Engineer: The target is a cupin type-1 domain-containing protein from Streptomyces aurantiacus, and the design is a 75-residue minibinder.

Target sequence: MGDVVNGKVPTEGVRALVLKRWAAGNEYDELDLSGLPSPERFESTPWVPVDCMQTKLIGQTDDGVGFGLDQFAPQSEEKSYMHIHPHGDRVCTAIRGRGTFFALKDGQLIKRDVRPGDVVVFPRNVPHAFWGSRSESLMLHVVLNPLVAFDHPEHTVKSPEGERALREAGLID

Starting binder: MKFTKSEYRRIVANILAILAFVASGRSGIDEDDVRERFDELREALGDDSDEPVSDDEPPIRARIDEDGRIEIIRD

A model of the two together, with the target as the first chain:
Amino acid sequence: MGDVVNGKVPTEGVRALVLKRWAAGNEYDELDLSGLPSPERFESTPWVPVDCMQTKLIGQTDDGVGFGLDQFAPQSEEKSYMHIHPHGDRVCTAIRGRGTFFALKDGQLIKRDVRPGDVVVFPRNVPHAFWGSRSESLMLHVVLNPLVAFDHPEHTVKSPEGERALREAGLID
Amino acid sequence: MKFTKSEYRRIVANILAILAFVASGRSGIDEDDVRERFDELREALGDDSDEPVSDDEPPIRARIDEDGRIEIIRD
């Protein structure tokens, strides 16, 4: 399997986390975690604007699982739109700040507060959005399975039905 | 930006929980399973701390057990 590489996000110095398939499926081996991003990697990696947020790609595995950070502005400044990711699933944990996660599941709008330590899973094709709180940004750690290039035309696709749900709930104009 | 030890350990727990799930070969991501693994890994990685992560921190070590779960190795 080739790497899923975003042509616009620097990958120099990123090392695939080598989780050999099930430690080669063969034994209770210690994992090679030397590829885990150091805290310094997070500091040195620049933010890249994507849609209604900022993101950093920090690393990826040989199997194309990516990991990085997303940051959403306070909702007083910007509210991200409801969208889907057609080609990958995402799992987030909140690192800093506070915010709200919205999703449209089985036609029902879900609204969940998000605080540091919370885990949120959103599979591909589930309409969703994250907003910061009124005055604070929200920073998430995100695992992407698989990582899809940021300039892929279907990396993120706006969800008219998700936007309609927000509007009907009185959350946007 | 500087991370605290707690923040960095949550990042590692999240990465490991998902990689274990992917390595298992199961289709679809079950939020409850991921949350359970995240909580287990976060707890195994240690106490919350607001202190900055430093170069003095021992490297995180882990292995895959016979049930296919990732376990944190402690000295």
């Amino acid at each position: 399997m080739g790497d899923v590489v975003n042509g616009k996000v620097p990958t120099e110095g990123v090392r695939a986390l080598v989780l050999k398939r099930w430690a080669a499926g063969n034994e209770y081996d210690e994992l090679d975690l030397s590829g885990l991003p150091s805290p310094e990697r997070f500091e040195s990696t620049p933010w890249v604007p994507v849609d209604c947020m900022q993101t950093k790609l920090i690393g990826q595995t040989d199997d194309g699982v990516g990991f990085g950070l997303d940051q959403f502005a306070p909702q007083s400044e910007e509210k991200s739109y409801m969208h889907i990711h057609p080609h990958g699933d995402r799992v987030c944990t909140a690192i800093r700040g506070r915010g709200t996660f919205f999703a449209l599941k089985d036609g029902q709008l879900i609204k969940r507060d998000v605080r540091p330590g919370d885990v949120v899973v959103f599979p591909r094709n589930v309409p969703h959005a994250f907003w910061g709180s009124r005055s604070e940004s929200l920073m998430l750690h995100v695992v992407l399975n698989p990582l899809v290039a940021f300039d892929h035309p279907e990396h993120t696709v706006k969800s008219p039905e998700g936007e309609r749900a927000l509007r009907e709930a009185g959350l946007i104009d | 930006m500087k991370f605290t030890k707690s923040e960095y350990r949550r990042i590692v727990a999240n990465i490991l929980a998902i990689l274990a799930f992917v390595a298992s070969g199961r289709s679809g991501i079950d939020e409850d399973d991921v949350r359970e693994r995240f909580d287990e890994l976060r707890e195994a990685l240690g106490d919350d701390s607001d202190e900055p992560v430093s170069d003095d921190e021992p490297p995180i070590r882990a292995r895959i057990d016979e049930d296919g779960r990732i376990e944190i190795i402690r000295d």

Where does it sit?

Analyst: Its first two helices lie against largely hydrophobic target strands, which carry F67, V91, I95 and V119. Its first strand runs beside the target loop around L31. All structures and outcomes here are computational predictions, not measurements.

Engineer: Can I order F3->G with I15->V without worrying about losing binding?

Analyst: No, predicted binding drops sharply. Binder F3, in the N-terminal loop, nestles among target F42, L69, I95 and M139, whereas glycine makes only a backbone hydrogen bond to target E43. In helix 1, the shorter V15 trades target H141 for P37, and the pose shifts. Lost hydrophobic packing is the likely cause, though neither change is isolated. The starting design stays.

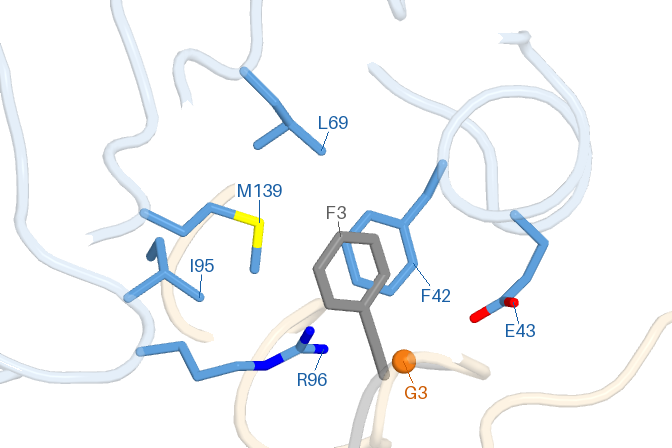
F3->G near target F42, L69, I95 and M139, with the old side chain gray, the new residue orange and the target's residues blue. Only one of the repeated predictions is pictured each time, with dashes for its possible hydrogen bonds; a bond that most other predictions lack is treated as absent in the text.

Engineer: Suppose I introduce M1->F and L16->V. What happens to binding?

Analyst: Predicted binding decreases, so both are dropped. At the binder's N-terminus, phenylalanine keeps methionine's contact with target M139 and adds E43. Position 16 in helix 1 only grazes target L33 either way. These contacts don't explain the decline.

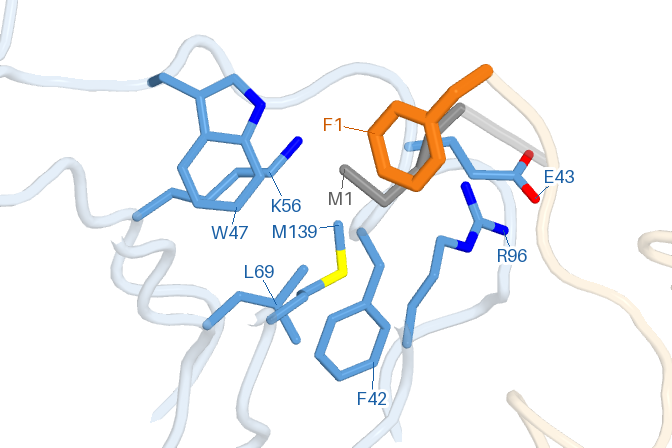
M1->F with target F42, E43, R96 and M139.

Engineer: Is the variant with R10->W and E66->S worse at binding than the best design so far?

Analyst: No, it is predicted to be better, and both changes carry forward. In helix 1, R10 lies against target P116 and G117, while tryptophan covers I95 and P116. A broad ring plausibly suits that nonpolar patch better than a charged group. Binder loop residue 66 gives up target Y28 and just brushes W22, but its share of the result can't be separated.

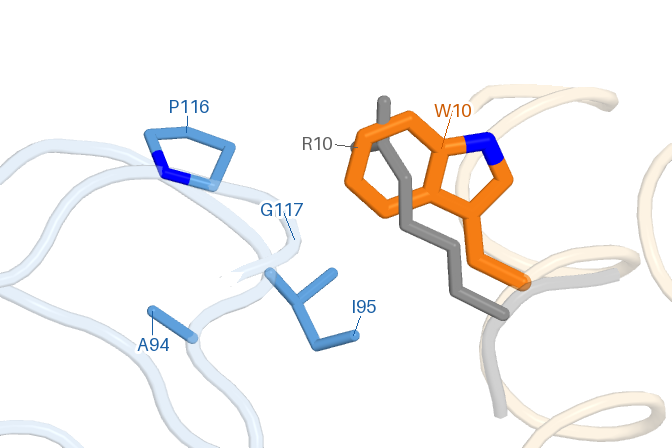
R10->W beside target A94, I95, P116 and G117.

Engineer: Is E7->A with D65->E expected to increase affinity?

Analyst: No, a decrease is expected, so neither is kept. Binder E7, in helix 1, rests on target I95 and forms a salt bridge with R96. Alanine loses the bridge and most of the packing, which may explain the drop. In strand 1, residue 65 merely swaps a faint contact with target W22 for one with Y28.

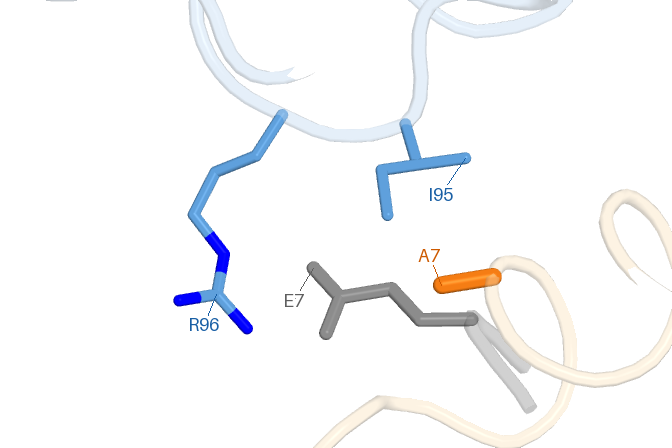
E7->A beside target I95 and R96.

Engineer: Should I expect A62->G with D65->A to leave binding intact, or change it?

Analyst: Expect it to stay intact, with no gain to carry forward. Binder residue 62, in strand 1, hydrogen-bonds to target L31 backbone to backbone, and glycine preserves that. Residue 65 stays peripheral, skimming target Y28 instead of W22. Neither original side chain appears to contribute much.

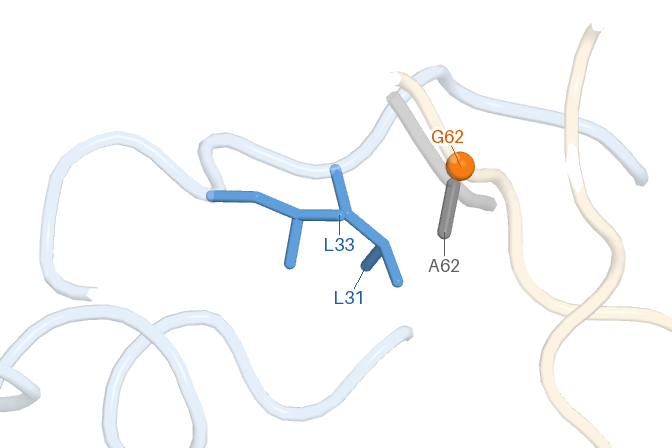
A62->G near target L31 and L33.

Engineer: Would W10->Q with V12->I bind any differently from the best design so far?

Analyst: Yes, more weakly in the prediction, so both helix 1 changes are discarded. Glutamine only skirts target A94, P116 and G117, where tryptophan lies firmly on I95 and P116. Binder I12 meets target L36 more fully than valine does, yet the pair still loses. That fits the idea that the ring at position 10 is useful.

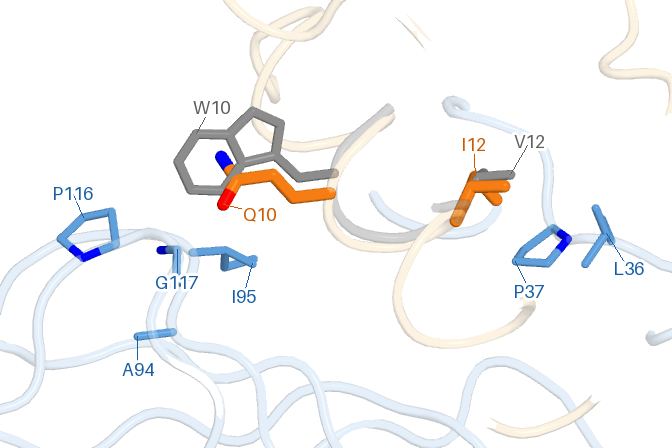
W10->Q and V12->I with target L36, I95, P116 and G117.

Engineer: Can I order R35->L with A62->L and count on keeping binding?

Analyst: No, predicted binding falls a long way, and neither is retained. Binder R35, in helix 2, hydrogen-bonds to the target's G117 backbone and pairs with D118. Leucine can do neither and keeps only the contact with V119. Binder L62 presses against target L31 but loses the backbone hydrogen bond. Either loss of polar contacts could be responsible.

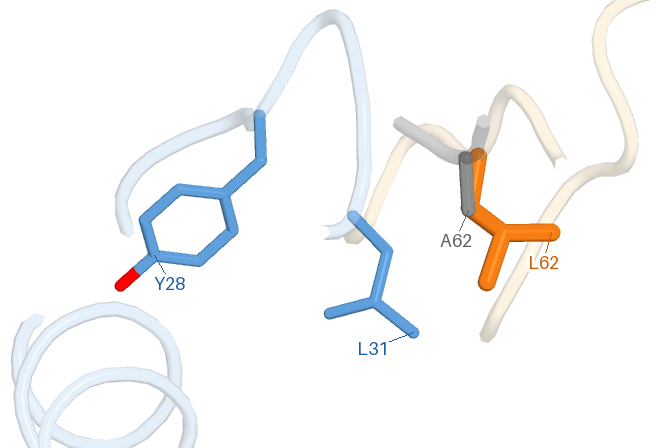
A62->L near target Y28 and L31, with the old binder laid onto the new pose.

Engineer: What happens to binding if I introduce E7->P and E31->L?

Analyst: Predicted binding decreases greatly, so both glutamates stay. The variant has no reliable pose, leaving its contacts unknown. Binder E7 pairs with target R96, while E31, in helix 2, pairs with target R112 and hydrogen-bonds to the V121 backbone. Neither replacement can make those bonds, and proline may also disturb helix 1.

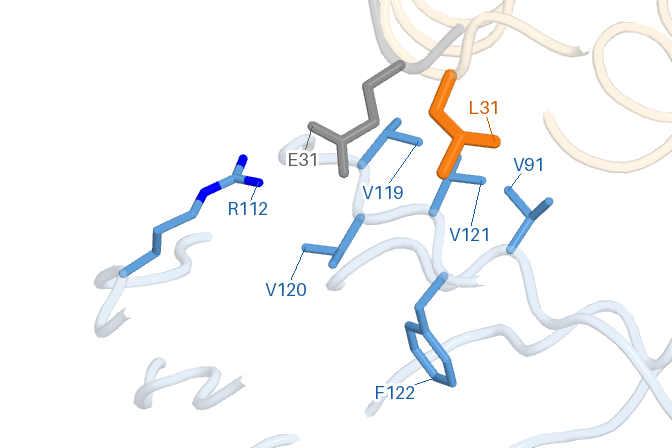
E31->L near target R112, V119, V120 and V121, with the variant laid onto the earlier design's pose.

Engineer: Is the variant with D65->K and S66->M worse than the best design so far?

Analyst: Yes, it is predicted to bind worse and is set aside. Both old residues scarcely reach target W22. Now binder K65 leans on target Y28, and M66 contacts W22 and E27, with a backbone hydrogen bond to the latter. Elsewhere, however, binder R61 loses its salt bridge to target E30, D55 its hydrogen bond to E40, and I70 its contact with L31. Those losses may outweigh the local gains.

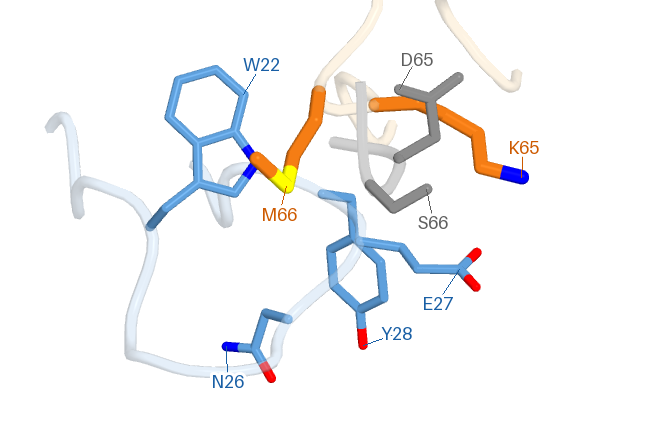
S66->M and D65->K beside target W22, N26, E27 and Y28.

Engineer: Is Y8->L with L16->M expected to raise affinity?

Analyst: No, a large decrease is expected, and neither goes forward. Binder Y8, in helix 1, sets its ring against target P39 and F42 and hydrogen-bonds to the P37 backbone. Leucine has neither ring nor hydroxyl and only grazes target L36. Binder residue 16 contacts target L33 either way, so losing the tyrosine is the likelier cause.

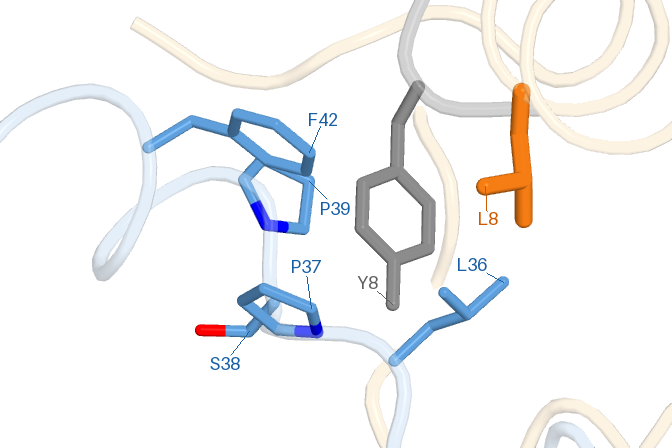
Y8->L with target L36, P37, P39 and F42.

Engineer: Should I expect E31->I with R35->N to preserve binding, or alter it?

Analyst: Expect it to get much worse, so both are rejected. Binder I31 lies along target V119, V120 and V121, but without the R112 salt bridge or the V121 backbone hydrogen bond. Binder N35 still touches target V119 but loses G117 and D118, perhaps because it is too short. Packing alone seems insufficient for helix 2.

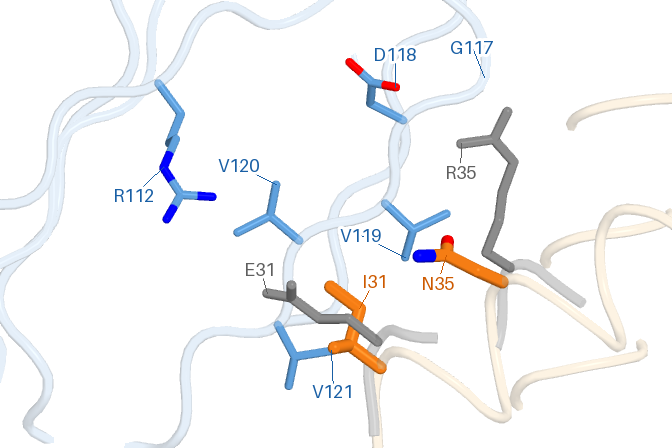
E31->I and R35->N beside target R112 and G117 through V121.

Engineer: Would I18->K with A23->V make any difference to binding?

Analyst: Yes, modelled binding is far weaker, and neither helix 1 change is kept. Binder I18 sits against target V91 and V143. Lysine keeps those neighbors and hydrogen-bonds to T93, but placing a charge among valines is probably costly. Binder residue 23 goes from brushing target L19 and R21 to resting on L31, and it could also contribute.

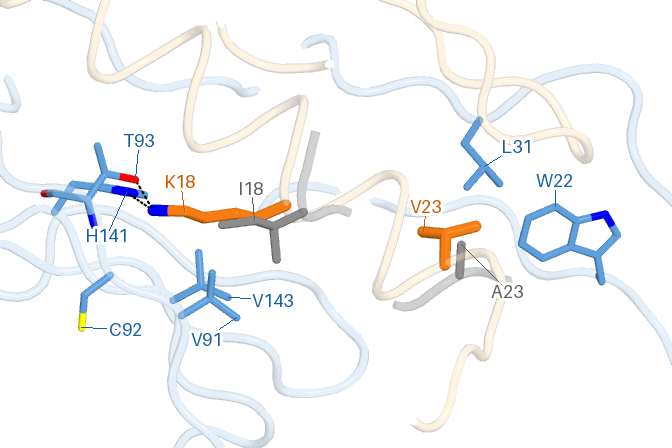
I18->K and A23->V with target L31, V91, T93 and V143.

Engineer: Can I order E57->D with R61->Y without risking binding?

Analyst: No, binding is predicted to drop steeply, so both loop changes are left out. Binder R61 forms a salt bridge with target E30, which tyrosine exchanges for packing against D32. A positive charge probably suits this acidic loop better. Binder residue 57 loses only a glancing contact with target P39. Farther away, binder K2 and F3 lose their hold on target E43, so the cost may not be purely local.

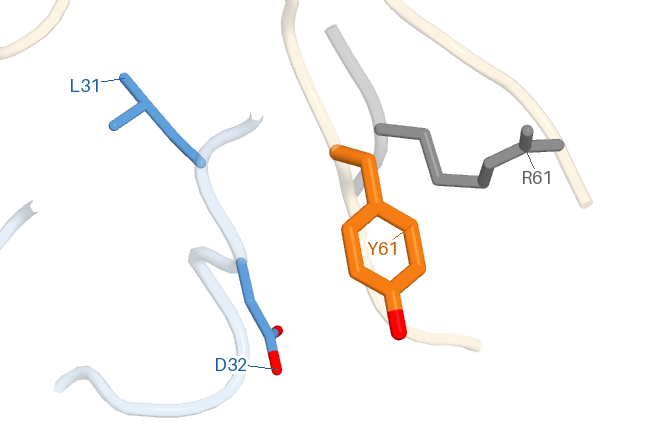
R61->Y near target L31 and D32, with the old binder laid onto the new pose.

Engineer: Say I introduce R35->Q and S54->T. What happens to binding?

Analyst: Predicted binding increases, making this the best design so far. Glutamine gives up the salt bridge with target D118 but hydrogen-bonds to the backbones of both G117 and V119. Leucine and asparagine make neither bond, which suggests that reaching the backbone matters more than charge. Binder loop residue 54 lightly touches target P39 either way, though its effect isn't isolated.

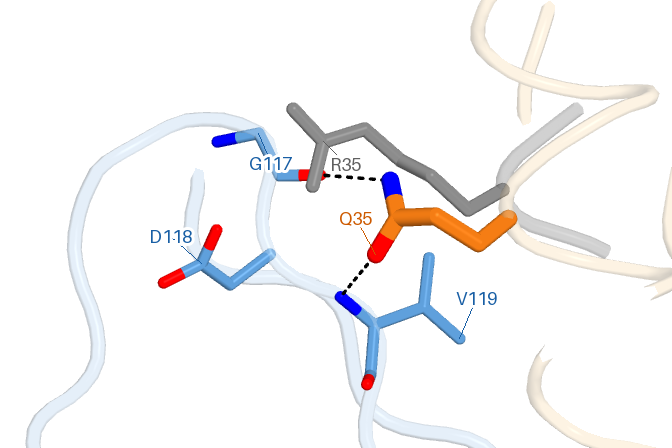
R35->Q beside target G117, D118 and V119.

Engineer: Does the variant with D55->R and I70->W bind worse than that design?

Analyst: No, it is predicted to be equivalent, and it isn't adopted. Binder loop residue D55 hydrogen-bonds to the backbone of target E40 despite their like charges. Arginine forms a salt bridge instead, possibly an even trade. In strand 2, tryptophan contacts target L31 just as isoleucine does, with no new partner for its extra bulk.

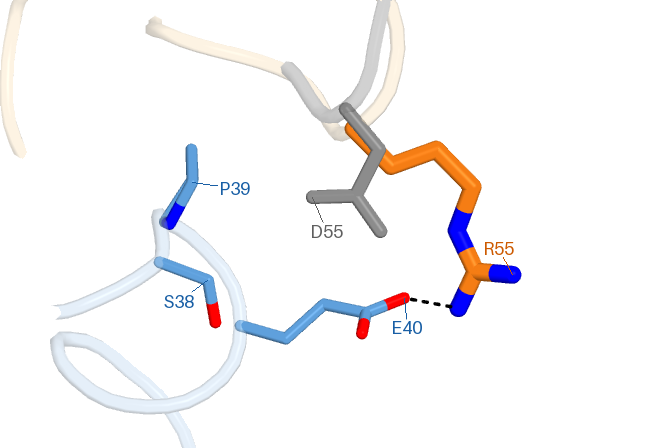
D55->R beside target S38, P39 and E40.

Engineer: Is I18->T with D39->E expected to increase affinity?

Analyst: No, a decrease is expected, so neither is taken up. Threonine still meets target V91 and V143, but it is smaller and more polar. As with lysine, the patch seems to prefer a nonpolar partner. In helix 2, residue 39 loses its marginal contact with target G117.

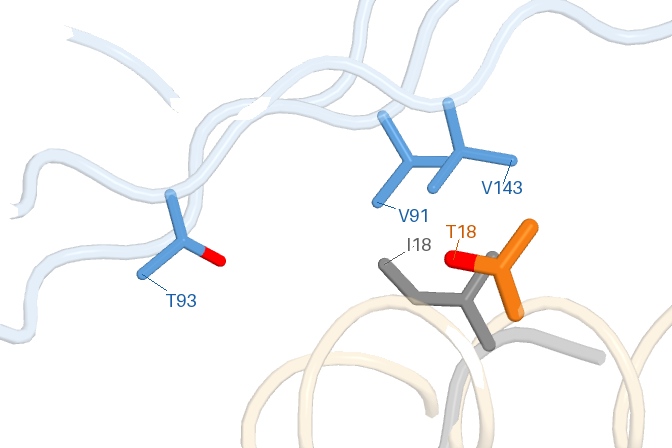
I18->T beside target V91, T93 and V143.

Engineer: Which design is best overall?

Analyst: The one carrying R10->W, E66->S, R35->Q and S54->T. It is predicted to bind far better than the start, with a confidently modelled interface.

Final binder: MKFTKSEYRWIVANILAILAFVASGRSGIDEDDVQERFDELREALGDDSDEPVTDDEPPIRARIDSDGRIEIIRD

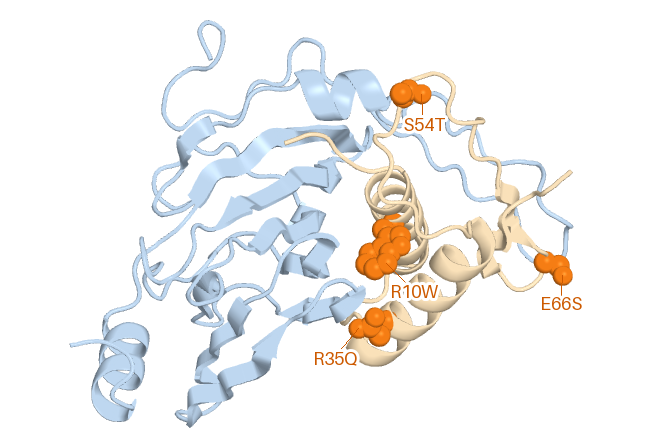
The whole final complex, with the target pale blue, the binder pale orange and the side chains that differ from the start as orange spheres.

Engineer: What does this target want from a binder?

Analyst: Since the changes come in pairs, preferences at single positions are inferences. The predictions favor aromatic side chains near the binder's N-terminus: F3 against target F42, L69 and M139, Y8 against P39 and F42, and W10 over I95 and P116. Along helix 1, they favor keeping nonpolar I15 on target L36 and F67, and I18 on V91 and V143. Binder I11 and N14 also sit in the interface, both at target H141, but no variant tests them.

Around that core, they favor binder E7, E31 and R61 opposite target R96, R112 and E30, respectively. Binder position 35 does best with a polar side chain that reaches the target backbone, as glutamine does, and position 62 with a small residue that preserves backbone pairing with target L31.

They disfavor removing those aromatic rings, putting charge or polarity at binder position 18, and trading the salt bridges at 7, 31 and 61 for uncharged side chains. Extra contacts at the binder's edges, as at 1, 65 and 66, bring no predicted gain in these variants.